A protein surface that mixes exposed hydrophobic side chains with positive charges poses a double problem: a binder must bury the former while leaving the latter with water or a polar partner. The sulfhydryl oxidase domain of rice ERV1, an FAD-linked enzyme, presented such a surface to a 123-residue nanobody. All structures, and the binding outcomes judged from their interfaces, were computed rather than measured.

Target sequence: APLTKEEVGRATWMLLHTIAAQFPDEPTRQQRRDARELMAIISRLYPCKECAEHFKEVLKANPVQAGSQAEFSQWLCYVHNVVNRSLGKPIFPCQRVNARW

Starting nanobody: ELQLVESGGGLVQAGGSLTVSCAASGFTFSILSMGWSRQAPGKERELVAMISDGGITDYADTVEGRFTISRDNAKNTLYLQMNSLKPEDTAMYYCVAIKEDTSKKVYGFKFYWGQGTQVTVSG

Structure prediction before any mutation:
Amino acid sequence: APLTKEEVGRATWMLLHTIAAQFPDEPTRQQRRDARELMAIISRLYPCKECAEHFKEVLKANPVQAGSQAEFSQWLCYVHNVVNRSLGKPIFPCQRVNARW
Amino acid sequence: ELQLVESGGGLVQAGGSLTVSCAASGFTFSILSMGWSRQAPGKERELVAMISDGGITDYADTVEGRFTISRDNAKNTLYLQMNSLKPEDTAMYYCVAIKEDTSKKVYGFKFYWGQGTQVTVSG
Repeated sequence: APLTKEEVGRATWMLLHTIAAQFPDEPTRQQRRDARELMAIISRLYPCKECAEHFKEVLKANPVQAGSQAEFSQWLCYVHNVVNRSLGKPIFPCQRVNARW
Repeated sequence: ELQLVESGGGLVQAGGSLTVSCAASGFTFSILSMGWSRQAPGKERELVAMISDGGITDYADTVEGRFTISRDNAKNTLYLQMNSLKPEDTAMYYCVAIKEDTSKKVYGFKFYWGQGTQVTVSG
């Protein structure tokens, strides 16, 4: 059966947080560009049009910050919480927990 | 200043039930996003359950179906009902609250943690 909107969202955030957790401490210029491009591509290809358009607006208001692993992880957590707030979903702590998201 | 105090931890037999509580003071409880995390010896702290200010919940896969998070805004108290407890649920359980700080441009969420309450599941 097709995945629900909730299931796709959960899987997507799990992937993104895993990528951020393994992001280099001192990323190259190419690695920083890759992070920015990944977010932009997700905003264009995400299989929920309303969700994708909302994410584009969130990225416009909150440009990707990928100058280090720590910066990227914190930026991603903030953006995830912005999305969750807009959906009425819980806000999650960004540090001191292993995120399954 | 927001303060969180957990209680209700203890020793329980496998298969049993236990409720832990978190009393919050020093801020408007009803607008907080809140939840529970846990840390077992030698393991990383793991998010267990979260509840939004409007009551929408989210659970870790390892506890879904067994644990229920709830809030009582009149009592400024967060609860975690734990059923069908297993030895691997043994951990220090921490209450967390998230306060939105709209005056900040970057990372405008603040996280507050309690001191924890120990839950030990034997057998």

Numbering ran sequentially along each chain, without an antibody scheme. The target site comprised a helix bearing Tyr78 and Arg85, then a loop with a hydrophobic stretch from Pro90 to Pro93, followed by Arg96 and Arg100. The nanobody met it with all three CDRs and part of its framework. Each candidate carried swaps in the best nanobody so far, termed the parent.

The first candidate combined M50V, D58H and Y59E in CDR2. Met50 had lain against target Pro90, Phe92 and Pro93, Asp58 had touched Phe92 and paired with Arg100, and the Tyr59 backbone had hydrogen-bonded to that arginine. Predicted affinity was about level, and the parent stayed. These positions lost their contacts with Pro93 and Arg100, which were perhaps dispensable or compensated.

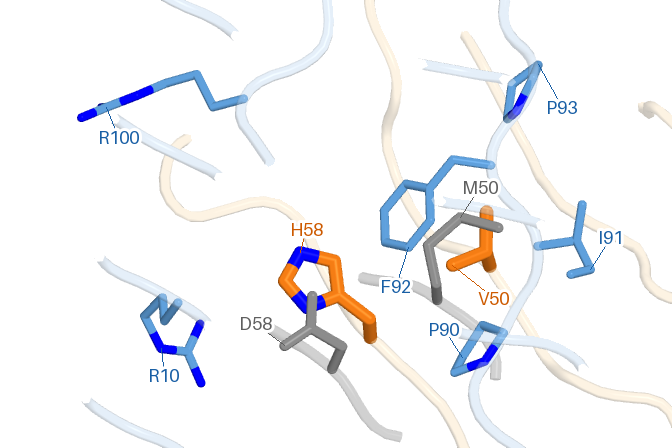
M50V and D58H near target Pro90, Phe92 and Arg100, with old side chains gray, new ones orange and target residues blue. The close-ups each come from a single predicted structure, whose polar contacts are dashed; the description keeps to bonds found in a majority of the models.

G54R replaced a CDR2 glycine that had no lasting target contact. With this swap, the modelled complex seemed just as tightly bound, and the parent was retained. Arg54 reached target Gly88, apparently to little effect.

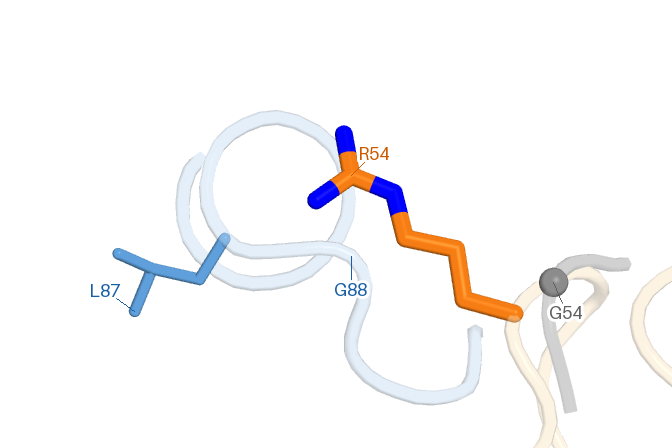
G54R beside target Leu87 and Gly88.

D58W exchanged the aspartate that met target Phe92 and Arg100 for tryptophan. The predicted binding outlook was positive, and this candidate became the parent. Trp58 gave up the salt bridge but stayed against Phe92, while binder Leu47 gained target Val97 and Ala99. The broad indole plausibly covered this hydrophobic patch better than a carboxylate.

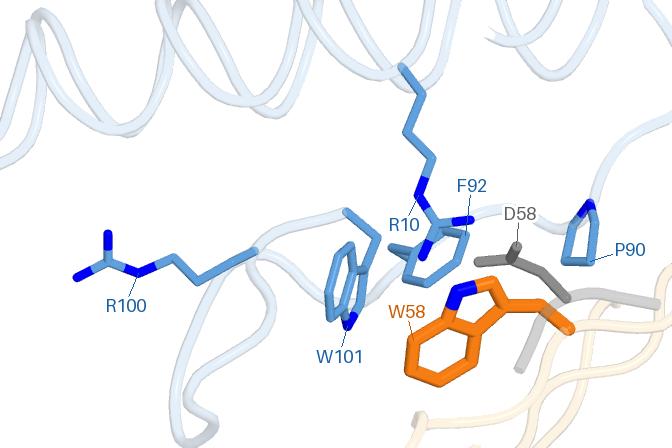
D58W near target Pro90, Phe92 and Arg100.

I56S altered the CDR2 isoleucine resting on target Pro90. Predicted affinity fell, and the swap was dropped. Ser56 only grazed the target from Gly88 to Pro90, suggesting that a small polar group covered the proline ring poorly.

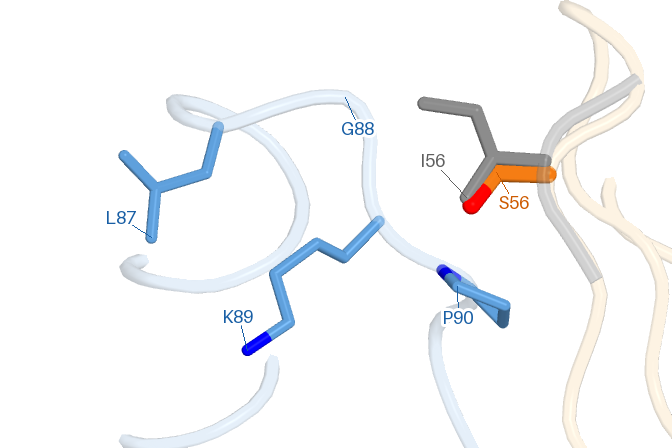
I56S beside target Gly88, Lys89 and Pro90.

W58D and D101S together replaced the tryptophan on target Phe92 and a CDR3 aspartate with no regular partner. With both, the modelled complex seemed far more loosely bound. The nanobody could not be placed reliably, so contacts offered no explanation, although undoing the earlier tryptophan swap probably contributed.

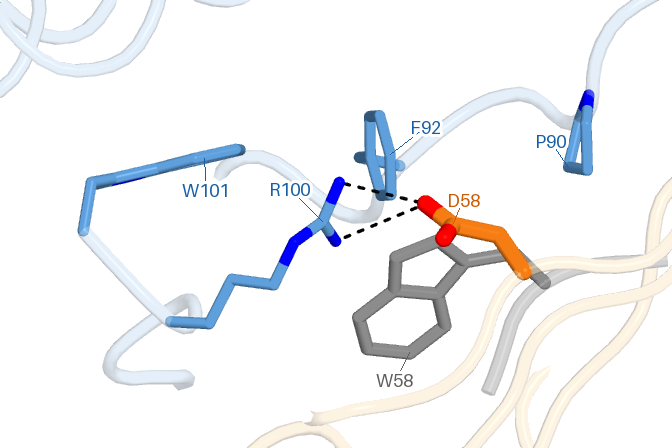
W58D with target Pro90, Phe92, Arg100 and Trp101.

W58T put threonine in place of the same indole on target Phe92. The computed binding outlook was strongly negative. No dependable binding geometry emerged, and the short side chain may have been unable to supply the indole's surface.

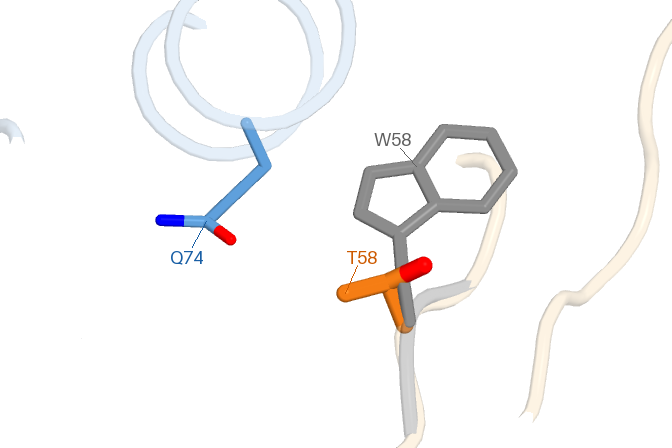
W58T near target Gln74, with the old binder laid onto the new pose.

The next candidate paired S52M with E100V. Ser52 had hydrogen-bonded to the target's Gly88 backbone and touched Lys89 and Pro90, while Glu100 in CDR3 had formed a salt bridge with target Arg85. Predicted affinity dropped sharply. The pose was uncertain, and the loss of either polar side chain could have been responsible.

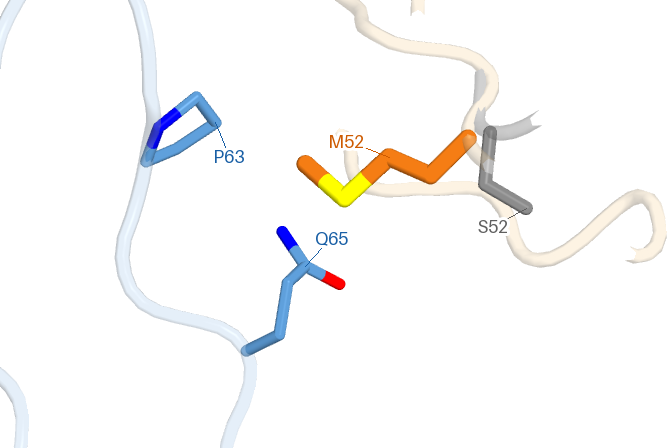
S52M near target Pro63 and Gln65, with the old binder superposed on the new pose.

I56G removed the side chain lying on target Pro90. With glycine there, the complex seemed more loosely bound in the prediction. Gly56 scarcely reached target Gly88 and Pro90, which, as with serine, pointed to a need for nonpolar bulk.

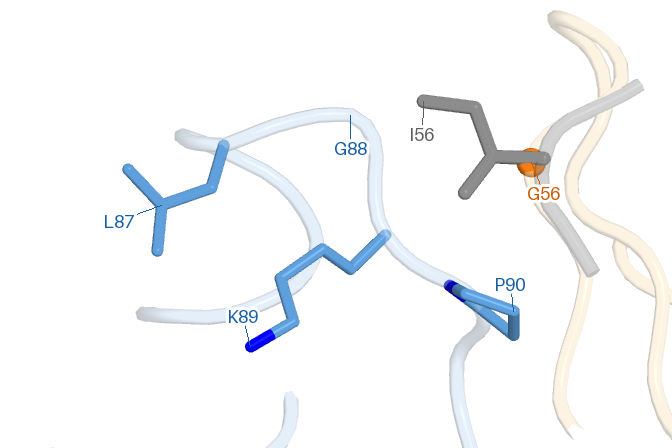
I56G beside target Gly88, Lys89 and Pro90.

S30K, I56S and W58D changed a CDR1 serine without a steady contact and the residues covering target Pro90 and Phe92. The predicted binding outlook was roughly neutral, leaving the parent in place. Lys30 found no partner, Ser56 skimmed the loop, and Asp58 regained its bridge to target Arg100. New contacts from binder Leu32 to target Arg85 and Ile91 may have offset the expected losses.

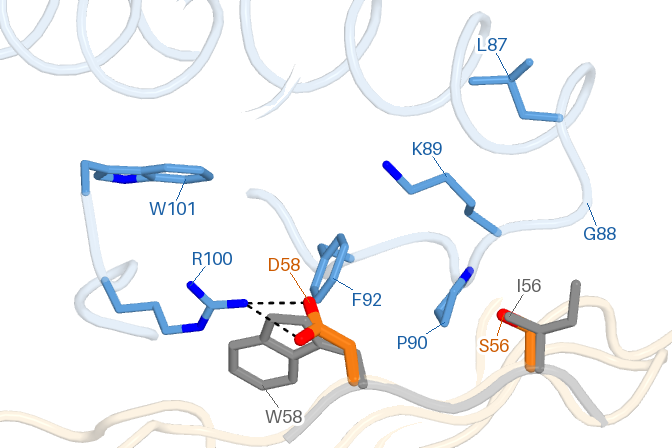
W58D and I56S near target Pro90, Phe92 and Arg100.

G54R was then combined with S103G in CDR3, at two positions lacking persistent target contacts. Predicted affinity rose slightly, and this candidate became the parent. Arg54 lay against target Gly88, binder Ile56 gained target Lys89, and Gly103 remained unengaged. Since G54R had been neutral on an earlier parent and S103G was not tested alone, the small gain could not be assigned.

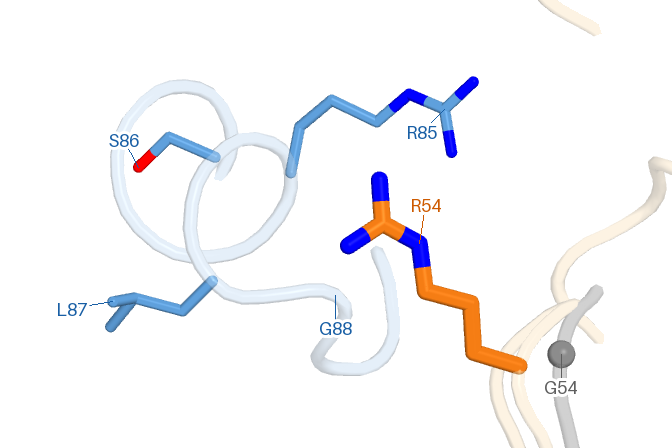
G54R alongside target Arg85 to Gly88.

S33L replaced the CDR1 serine that touched target Ile91 and hydrogen-bonded to its backbone. With leucine, the modelled complex seemed less tightly bound, and the parent stayed. Leu33 contacted target Arg85 and Ile91 without that bond, and binder Arg45 and Leu47 lost their backbone bonds to target Asn98. The extra bulk may have shifted the loop against the framework.

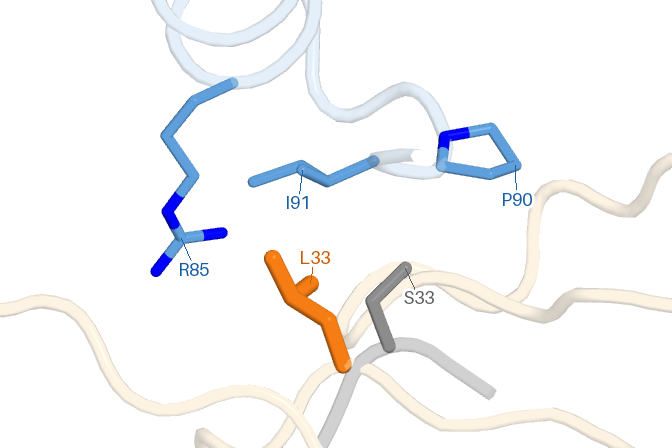
S33L near target Arg85, Pro90 and Ile91.

I56S and W58D were next applied without S30K, replacing the isoleucine along target Gly88 to Pro90 and the tryptophan on Phe92. The predicted binding outlook was markedly negative. Ser56 made only glancing contact, Asp58 paired with target Arg100, and binder Glu100 lost its bridge to target Arg85. Reduced hydrophobic cover was a likely cause, though the pair had been tolerated with Lys30 in a different parent.

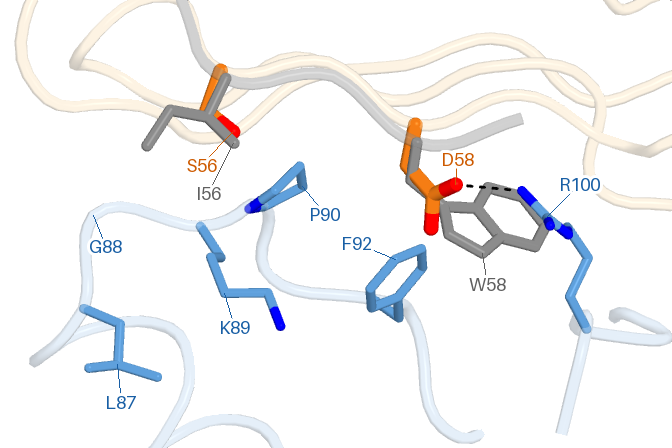
I56S and W58D with target Lys89, Pro90, Phe92 and Arg100.

D53A and R54Q neutralized adjacent CDR2 residues, the aspartate paired with target Arg85 and the arginine on Gly88. The variant showed a large loss of predicted affinity. It had no trustworthy pose; removal of the salt bridge was a plausible cause, but neither swap was isolated.

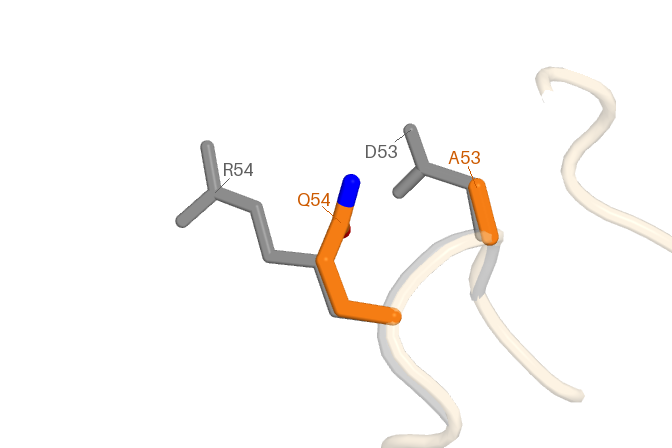
R54Q and D53A, with the old binder laid onto the new pose and no target residue close enough to draw.

W58V substituted a small branched side chain for the indole on target Phe92. With valine, the computed complex seemed more loosely bound. Val58 touched target Pro90, Phe92 and Trp101, so nonpolar contact alone apparently could not reproduce the contribution of tryptophan.

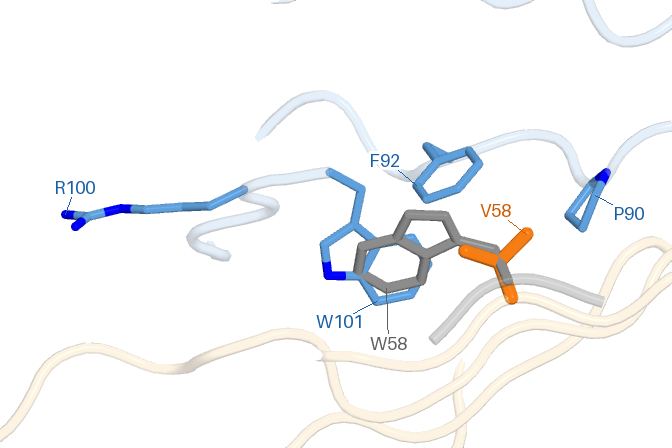
W58V among target Pro90, Phe92, Arg100 and Trp101.

R54Q, I98L and E100V changed residues that met target Gly88, Ile91 and Arg85, respectively. The modelled binding outlook was negative. Gln54 still touched Gly88, and Leu98 spread across target Ile91 to Pro93, but Val100 could not pair with the charge of Arg85. That loss, or the loss of framework backbone bonds to target Asn98, may have outweighed the added packing.

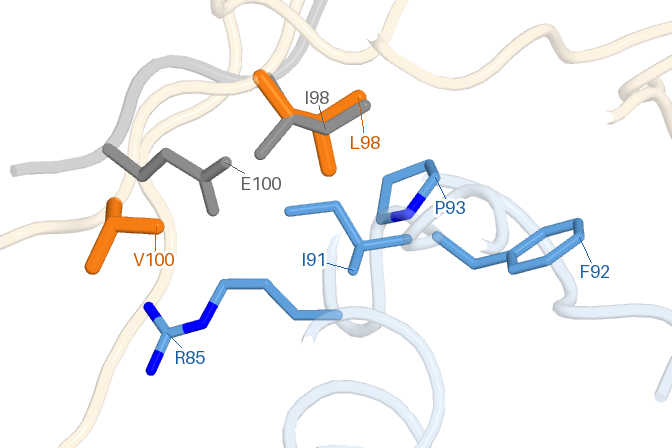
I98L and E100V near target Arg85, Ile91, Phe92 and Pro93.

W58Y placed a different aromatic ring where tryptophan met target Phe92. Predicted affinity fell steeply. Tyr58 still touched Phe92, but binder Arg45 and Leu47 lost their backbone bonds to target Asn98. The indole's particular shape may have mattered, although the local contacts did not explain the size of the fall.

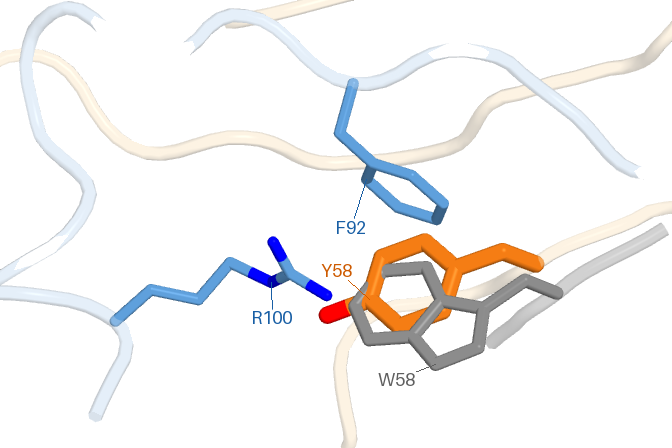
W58Y beside target Phe92 and Arg100.

S52N, V106A and Y107P spanned CDR2 and CDR3. Ser52 had bonded to target Gly88 and touched Lys89 and Pro90; Val106 had brushed target Tyr78, which Tyr107 had engaged through packing and a backbone hydrogen bond. With these swaps, the modelled complex seemed more tightly bound, and all were kept. Asn52 preserved only the Gly88 bond, Ala106 had no stable contact, and Pro107 hardly reached Tyr78, while binder Trp58 gained target Pro90. Proline may have stiffened CDR3, but the contacts gave no clear explanation and no single swap could be credited.

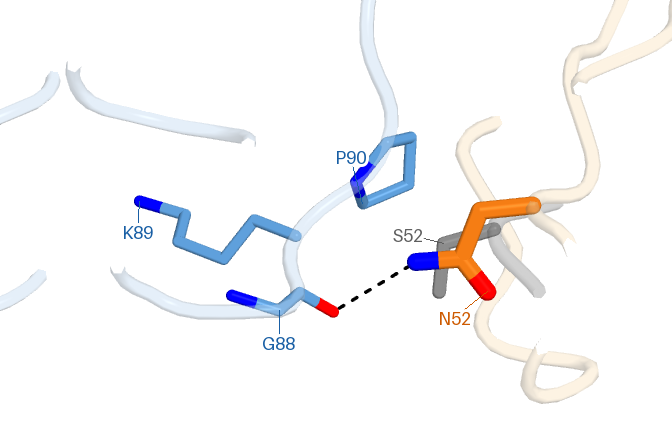
S52N beside target Gly88, Lys89 and Pro90.

This candidate was the best overall, carrying S52N, G54R, D58W, S103G, V106A and Y107P. Its predicted binding was far better than that of the starting nanobody, with moderate confidence in the modelled interface.

Final nanobody: ELQLVESGGGLVQAGGSLTVSCAASGFTFSILSMGWSRQAPGKERELVAMINDRGITWYADTVEGRFTISRDNAKNTLYLQMNSLKPEDTAMYYCVAIKEDTGKKAPGFKFYWGQGTQVTVSG

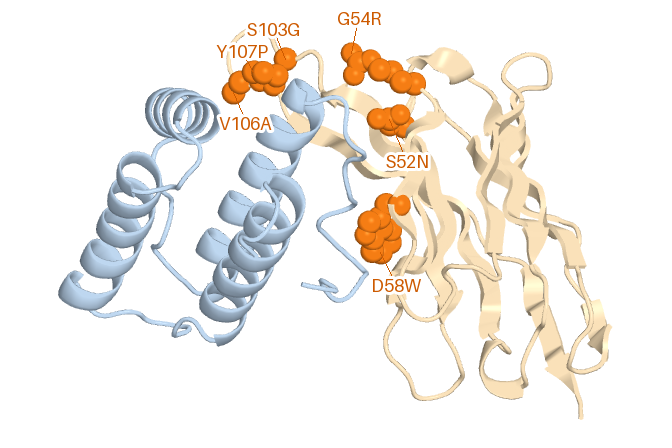
The whole final complex, with the target pale blue, the binder pale orange and side chains that differ from the start as orange spheres.

Taken together, the predictions favored a binder that covered the target's Pro90 to Pro93 stretch with substantial nonpolar side chains. The clearest evidence supported tryptophan at binder position 58, over Phe92, and isoleucine at 56, over Pro90. Binder Leu47, Met50, Ile98, Phe109, Phe111 and Trp113 completed this surface, though none was varied alone. Around it, the favored designs kept acidic residues at 53 and 100 facing target Arg85, a small hydrogen-bonding residue at 52 for the target's Gly88 backbone, and a framework backbone bond to target Asn98, preferences inferred from combined swaps or accompanying changes. The predictions generally disfavored shrinking position 56, replacing Trp58 even with tyrosine, enlarging Ser33 to leucine, and combinations that removed either acidic partner of Arg85.